The binder, a nanobody, covered a surface of rhodanese-like domain-containing protein 17 from Hibiscus syriacus in which strands bearing hydrophobic side chains were flanked by helices and largely polar loops. All structures and binding changes described here were computational predictions, not experimental observations.

Target sequence: MGSLDKRSGSQVVSLDVVETKHLIQSGYVYIDVRTVEEYKKGHVEAEKILNIPYMFNTPEGRVKNPEFLKEVSSFCKENDPLILGCQSGVRSLHATADLLKSGFKNVTNMGGGYLAWTEKGFPINL

Starting nanobody sequence: DVQLQESGGGLVQAGGSLRLSCAASGSPLSKYLVGWWRQAPGKEREFVARISWQGIITLADSVKGRFTISIDSAENTLALQMNRLKPEDTAVYYCFAWRRGDYWGQGTQVTVSS

A model of the two together, with the target as the first chain:
Amino acid sequence: MGSLDKRSGSQVVSLDVVETKHLIQSGYVYIDVRTVEEYKKGHVEAEKILNIPYMFNTPEGRVKNPEFLKEVSSFCKENDPLILGCQSGVRSLHATADLLKSGFKNVTNMGGGYLAWTEKGFPINL
Amino acid sequence: DVQLQESGGGLVQAGGSLRLSCAASGSPLSKYLVGWWRQAPGKEREFVARISWQGIITLADSVKGRFTISIDSAENTLALQMNRLKPEDTAVYYCFAWRRGDYWGQGTQVTVSS
């Protein structure tokens, strides 16, 4: 089941990286919501992985990706089992909430993000 | 929907090279996460290489430095250049595309003899 995460509302489930690793290895789709630049520097090893940024870095600051939900929908069905992750788990928490509100049914946040994943020494691709 | 057809497999001596090709019809490969997977007898299917729709390439550690993946958008084909082949590369190689569903070719046999 996993714990509810109150930072983005009461509906988001966050799992730690240990549990998330097991789900990814069982075939869950991992969505890395970090920027393309962050993804290229290293990302979670997964059979089904997408990089769809939730936010962009611009000279004027971070801005939301207005196409985020559309881009996820173009690759994933409403009932696909999805795990979202970012660097620390904050961007992906908000992204998870947005997907749940838009009608996705099986969406989970990776708590602690890529930082926790790498701290545990879990597999990555470069 | 996309339909995928592999070609280019065969028998090759260790140290040799092969180039696999995957012709796609029905939809442009540029819309998909595309790649190659392989399955040896008695083993689970394993990841070989992929290209995202953004052009980001990932290779399995076991093939880095030996295999190259590319797309020819004009011909709508996915290629896998395999160099310095080893007997452990022997497998059926499958072309794979993913976008709201899995699409697989029927596979092409690669056999590397010592």

Residues were numbered sequentially along each chain, without an antibody numbering scheme. In the starting model, CDR3 lay against target Val29, Lys48, Leu50 and the stretch from Ser73 to Lys77. CDR2 reached target Tyr39, Lys40, Leu50, Ile52, Phe75 and Asn125, and framework Trp37 rested on target Glu47. Each candidate was compared with the parent sequence, meaning the best design at that point.

Tyr32Phe, in CDR1, left predicted binding unchanged. Both rings only grazed target Phe75, which suggested that the tyrosine hydroxyl contributed little to the interface. The substitution was not kept.

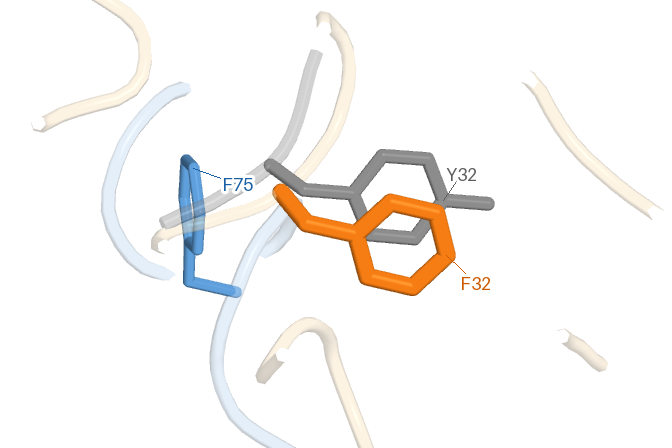
Tyr32Phe beside target Phe75, with the old side chain in gray, the new one in orange and the target in blue. Here and below, any dashes link polar atoms that lie close in one sampled model; some don't hold up in repeat predictions, and the text doesn't count them.

The CDR2 candidate Arg50Val scored below the parent sequence. The arginine had lain at the edge of contact with target Tyr39, His43, Ala46, Ile49 and Asn125, whereas the short valine only brushed Glu47. Binder Gln54 gained a hydrogen bond to the target Asn51 backbone and binder Trp98 met target Phe75, but CDR2 lost its packing against target Ile52 and Lys40. Binder Asp61 also came close to target Glu45, so removing a positive charge may have left repulsion between these acids uncompensated.

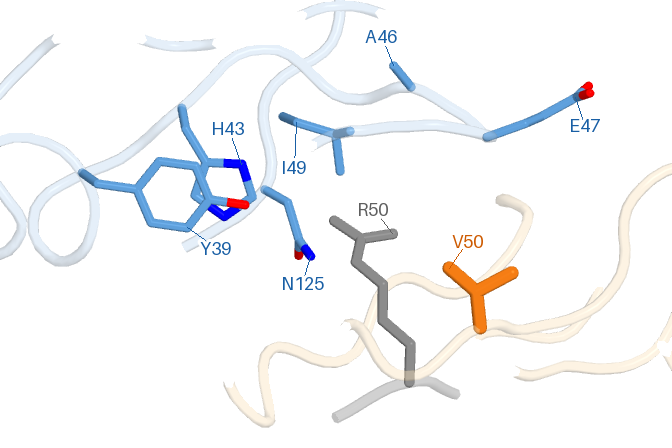
Arg50Val with target Tyr39, His43, Ala46, Glu47, Ile49 and Asn125.

With Lys31Gly, in CDR1, the candidate scored level with the parent sequence, which was retained. Contact with target Phe75 was marginal before and after, consistent with a lysine side chain that was dispensable.

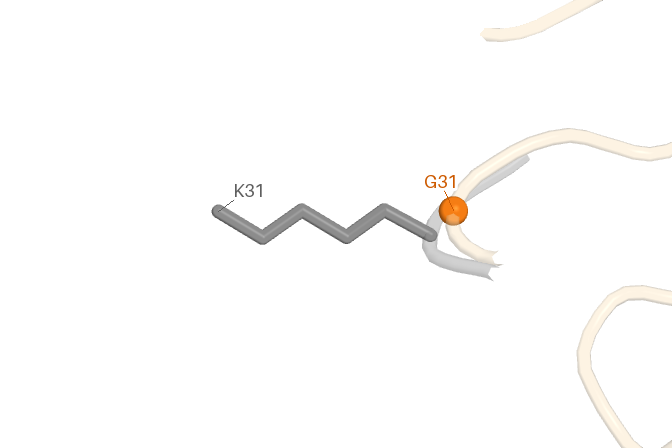
Lys31Gly, with no target residue near enough to be drawn.

Thr58Leu, in CDR2, made no appreciable difference to predicted binding and was not adopted. The threonine had rested against target Asn125, while the leucine lay against Glu45 and Glu47 in a shifted pose. Binder Leu33 and Phe47 picked up target Lys48 and Glu47, respectively, and binder Arg50 hydrogen-bonded to the target Ala46 backbone. In exchange, packing against target Ile52 and Lys40 and a hydrogen bond to target Lys77 were lost. The gains and losses appeared to cancel.

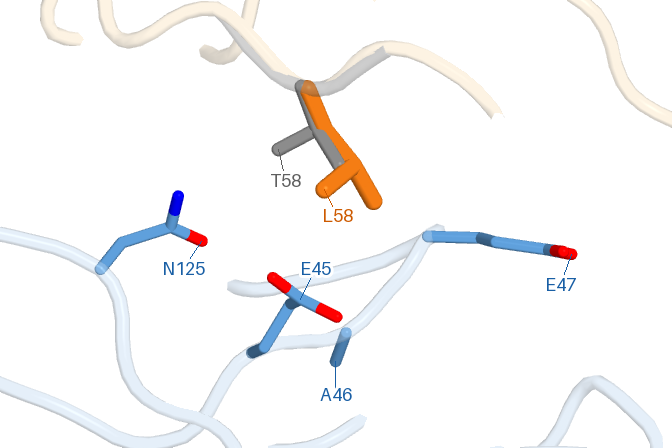
Thr58Leu with target Glu45, Ala46, Glu47 and Asn125, the earlier binder being superposed on the new pose.

Gln54Phe, also in CDR2, sharply reduced predicted binding. The glutamine had made only glancing contact with target Val36, Asn51 and Pro53, yet the phenylalanine candidate could not be placed on the target with confidence. Such light contacts did not explain so large an effect, although a rigid, nonpolar ring may have fitted poorly where a flexible amide had approached the target.

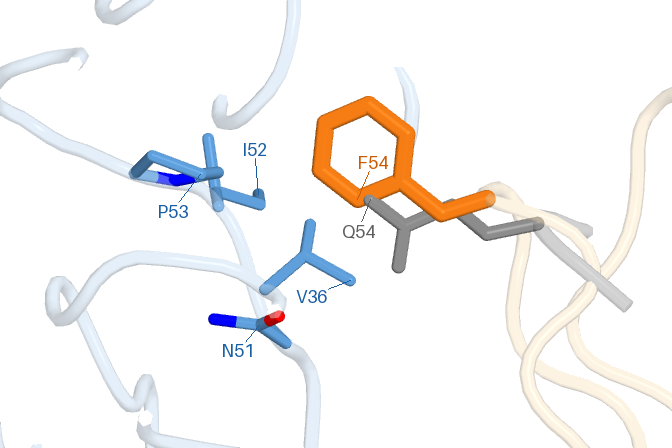
Gln54Phe with target Val36, Asn51, Ile52 and Pro53.

The CDR3 substitution Asp102Val scored far below the parent sequence. The aspartate had formed a salt bridge with target Lys48, which the uncharged, branched valine could not supply, and no reliable binding mode emerged. The charge pair therefore seemed important for positioning CDR3.

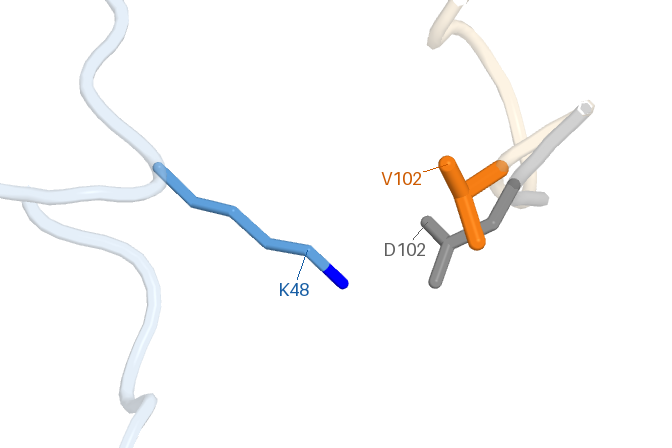
Asp102Val with target Lys48, the candidate being superposed on the pose of the parent sequence.

With Arg100Ser, in the same loop, the modelled interface deteriorated severely. The arginine had hydrogen-bonded to the backbone of target Ser73 and Cys76 and lain along Ser74, Phe75 and Lys77, while its own backbone bonded to target Phe75 and Lys77. With serine, the placement of the nanobody became uncertain. Arginine is well suited to the free carbonyl groups at the end of a helix, and serine was probably too short to reach them.

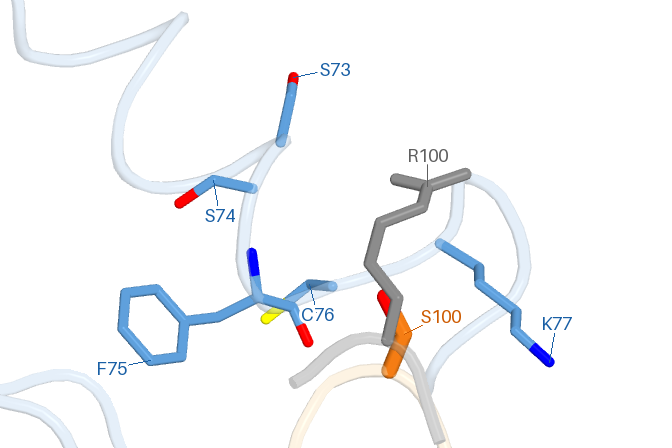
Arg100Ser with the target segment from Ser73 to Lys77.

Thr58Asp, in CDR2, improved predicted binding and became part of the parent sequence. The aspartate kept the threonine's contact with target Asn125 and added both packing and a hydrogen bond with target His43. Binder Arg50 also gained hydrogen bonds to the backbone of target Ala46 and Glu47. A compact carboxylate is a good acceptor for a histidine donor and may have helped to orient the arginine. Leucine could offer no such bond to the histidine, which plausibly explained its lack of benefit.

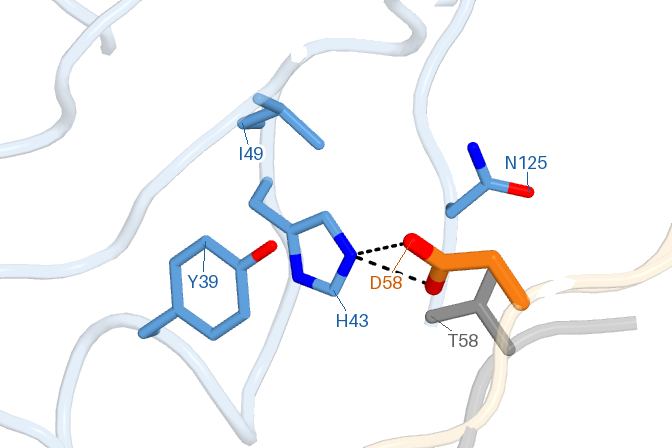
Thr58Asp with target Tyr39, His43, Ile49 and Asn125.

After Trp53Phe, in CDR2, predicted binding was essentially unchanged, and the tryptophan stayed in the parent sequence. The indole had spanned target Leu50, Ile52 and Phe75, whereas the smaller ring met only Phe75. The contacts with the aliphatic residues thus appeared to bring little net benefit.

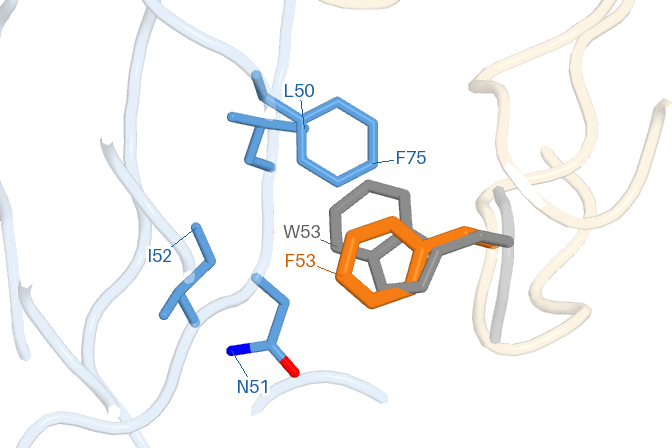
Trp53Phe with target Leu50, Asn51, Ile52 and Phe75.

The CDR3 candidate Trp98Phe scored above the parent sequence, and the substitution was carried forward alongside Thr58Asp. The phenylalanine preserved the packing against target Val29, Lys48 and Leu50 but no longer reached Cys76. Binder Leu33 now met target Leu50 and binder Phe96 met target Lys48, although the backbone of binder Arg100 lost its hydrogen bond to target Lys77. The smaller ring may have let its neighbours settle against the target strands while still covering their hydrophobic surface.

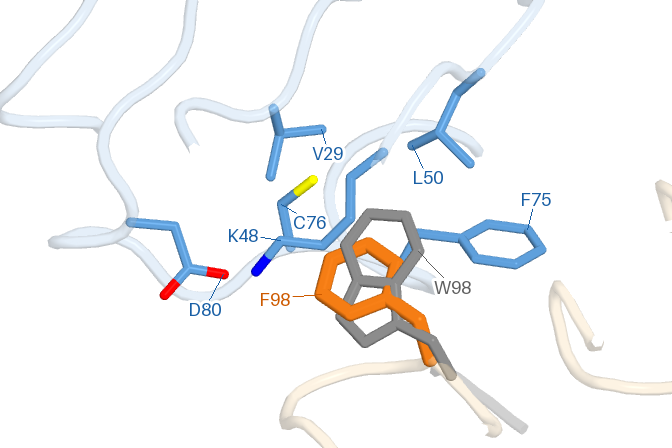
Trp98Phe with target Val29, Lys48, Leu50, Phe75, Cys76 and Asp80.

Asp58Trp, in CDR2, caused a large deterioration of the modelled interface. The tryptophan touched target His43, Asn125 and Leu126 and hydrogen-bonded to Asn125, but the aspartate's bond to His43 was gone. Binder Arg50 took up a bond to that histidine while losing those to the backbone of target Ala46 and Glu47, and binder Gln54 lost a bond to the target Asn51 backbone. The bulky ring seemed to have rearranged a polar network, at a cost that a new salt bridge between binder Arg45 and target Glu47 did not offset.

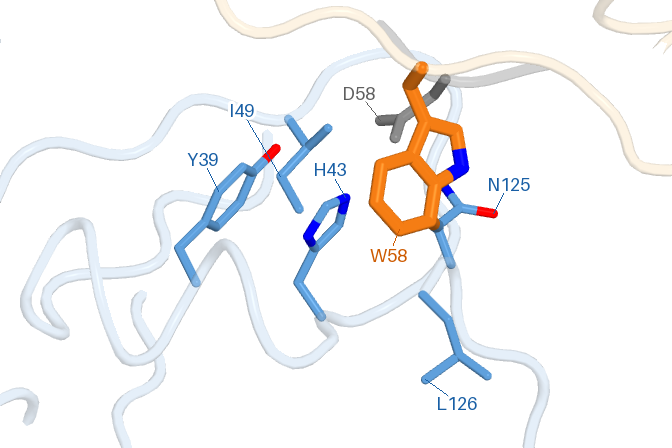
Asp58Trp with target Tyr39, His43, Ile49, Asn125 and Leu126.

For Arg99Leu, in CDR3, predicted binding was greatly reduced. The arginine had lain against target Ser74 and Phe75 and donated a hydrogen bond to the Ser74 backbone. Leucine kept only the Phe75 contact, suggesting that hydrophobic packing alone could not replace a polar hold on this helix end.

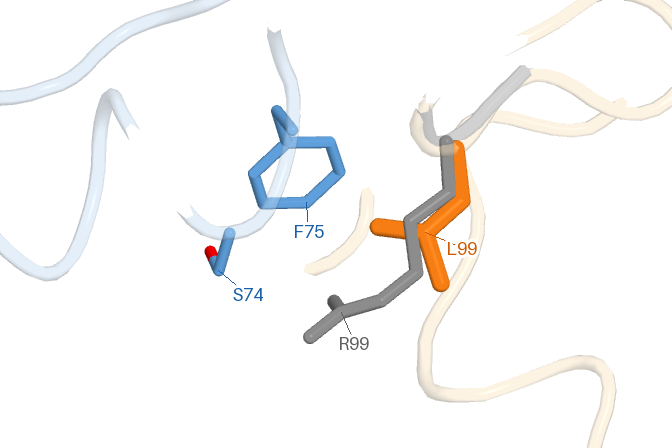
Arg99Leu with target Ser74 and Phe75.

Leu59Asp, in CDR2, scored about the same as the parent sequence and was not retained. Either side chain was scarcely in contact with target Asn125, and binder Leu33 lost its packing against target Leu50 without evident cost. The benefit of aspartate at the adjacent position 58 thus probably reflected a specific interaction more than added negative charge.

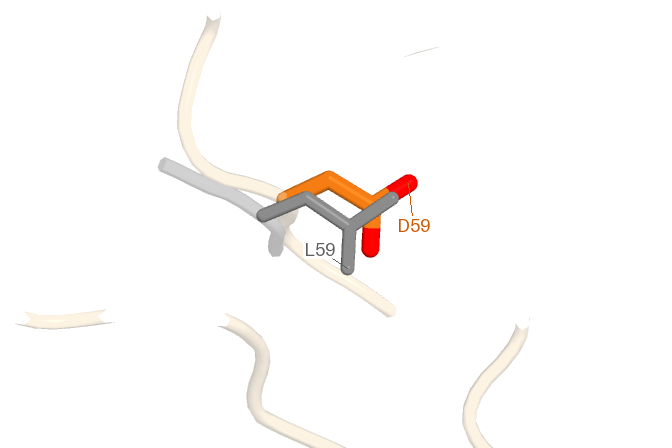
Leu59Asp, with no target residue within drawing distance.

Lys31Tyr, in CDR1, reduced predicted binding. Like the lysine, the tyrosine only skimmed target Pha75, so the contacts did not account for the result. Since glycine had been tolerated here, the added ring was a likelier cause than the missing charge.

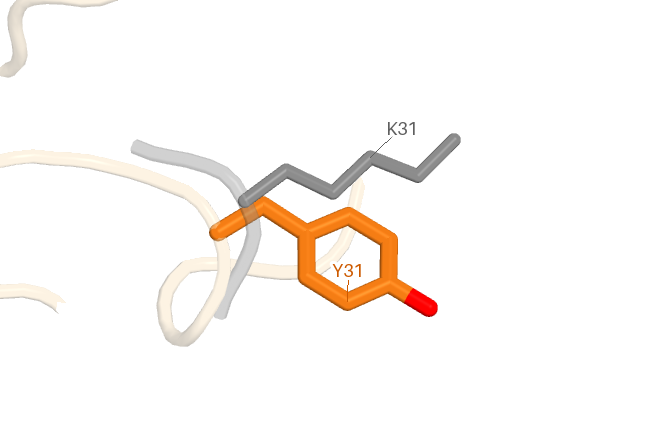
Lys31Tyr, with no target residue close enough to appear.

With Asp102Glu, in CDR3, the candidate fell far below the parent sequence. Glutamate retained the charge that had paired with target Lys48, yet the complex could not be modelled reliably. Taken with the valine result, this suggested that the salt bridge or the surrounding loop depended on the length of aspartate as well as its charge, and that a single extra methylene group was poorly accommodated.

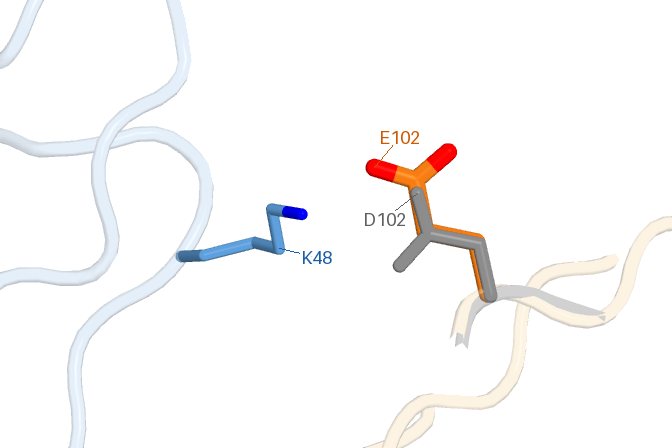
Asp102Glu with target Lys48, shown with the candidate overlaid on the pose of the parent sequence.

The CDR2 substitution Asp58Arg strongly reduced predicted binding. The arginine formed a salt bridge with target Glu45 and a hydrogen bond with Asn125, but gave up the aspartate's contacts with target His43. Bonds from binder Arg50 and Gln54 to the backbone of target Glu47 and Asn51, respectively, also disappeared. As with tryptophan, a large side chain found new partners, apparently at the expense of a more favorable arrangement.

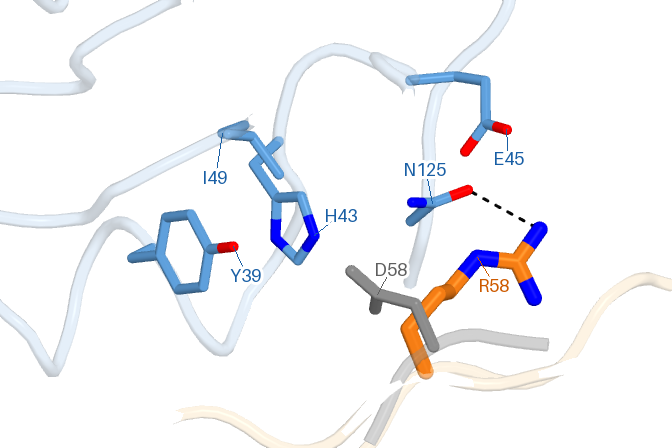
Asp58Arg with target Tyr39, His43, Glu45, Ile49 and Asn125.

When Phe98Gln was introduced in CDR3, the modelled interface deteriorated markedly. The phenylalanine had covered target Val29, Lys48 and Leu50, and with glutamine no convincing pose was found. A polar amide was presumably a poor match for a largely nonpolar patch that had accepted both tryptophan and phenylalanine.

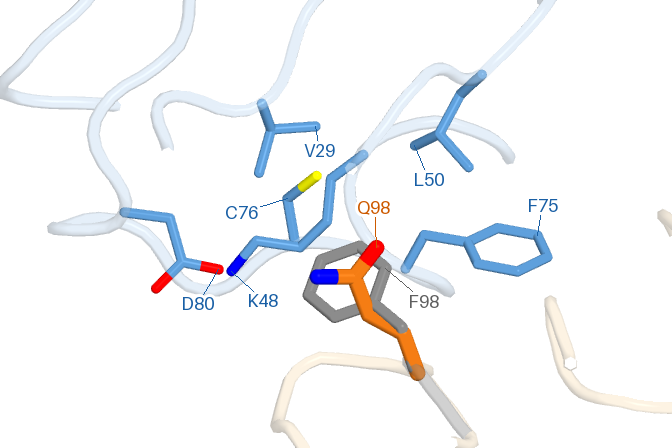
Phe98Gln, overlaid on the pose of the parent sequence, with target Val29, Lys48, Leu50, Phe75, Cys76 and Asp80.

Trp53His, in CDR2, improved the modelled interface and was kept. The histidine retained the contact with target Phe75 and released Leu50 and Ile52, while binder Phe98 gained packing against target Phe75. Phenylalanine at position 53 had made the same direct contact without benefit, so smaller size alone was an unlikely explanation. The polarity of the imidazole or the added Phe98 contact may have mattered, although the two rings were tested in different parent sequences.

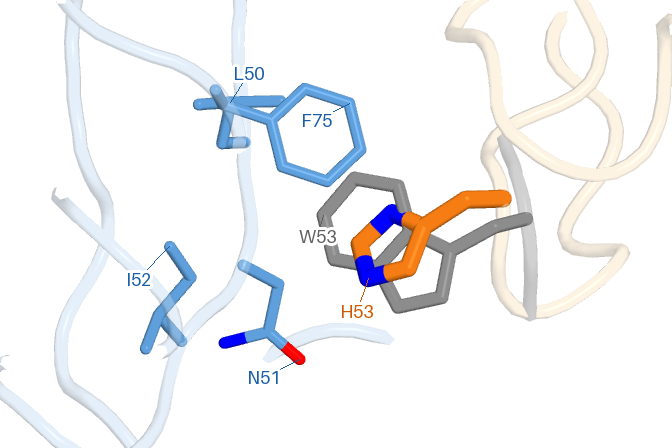
Trp53His with target Leu50, Asn51, Ile52 and Phe75.

The best design overall was Trp53His+Thr58Asp+Trp98Phe. It scored far above the starting nanobody, and its interface was predicted with confidence.

Final nanobody sequence: DVQLQESGGGLVQAGGSLRLSCAASGSPLSKYLVGWWRQAPGKEREFVARISHQGIIDLADSVKGRFTISIDSAENTLALQMNRLKPEDTAVYYCFAFRRGDYWGQGTQVTVSS

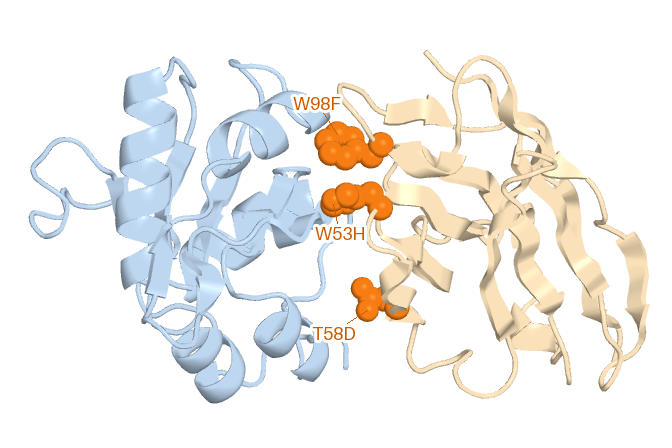
The whole final complex, with the target in pale blue, the binder in pale orange and the side chains that differ from the start as orange spheres.

Against this target, the predictions favored a binder anchored through CDR3. Binder position 98 called for an aromatic ring over target Val29 and Lys48, with phenylalanine preferred to tryptophan. Arginines at binder positions 99 and 100 held the target backbone between Ser73 and Cys76, and an aspartate at 102 paired with target Lys48. In CDR2, the preferred residues were a short acid at 58, bonded to target His43, and histidine at 53, against target Phe75. In the final model they were supported by binder Arg50, which engaged target Glu45 and the Ala46 backbone, and binder Gln54, which bonded to the target Asn51 backbone. Framework residues added contacts with target Glu45 and Glu47.

The predictions disfavored large side chains at binder position 58, phenylalanine at 54, tyrosine at 31 and a polar amide at 98. They also argued against shorter, uncharged replacements for the arginines at 50, 99 and 100, and against exchanging Asp102 even for glutamate. The substitutions tried at the peripheral binder positions 31, 32 and 59 brought no gain. Predicted binding was best served by compact side chains matched to their local partners, with the arginine bonds to the target backbone left in place.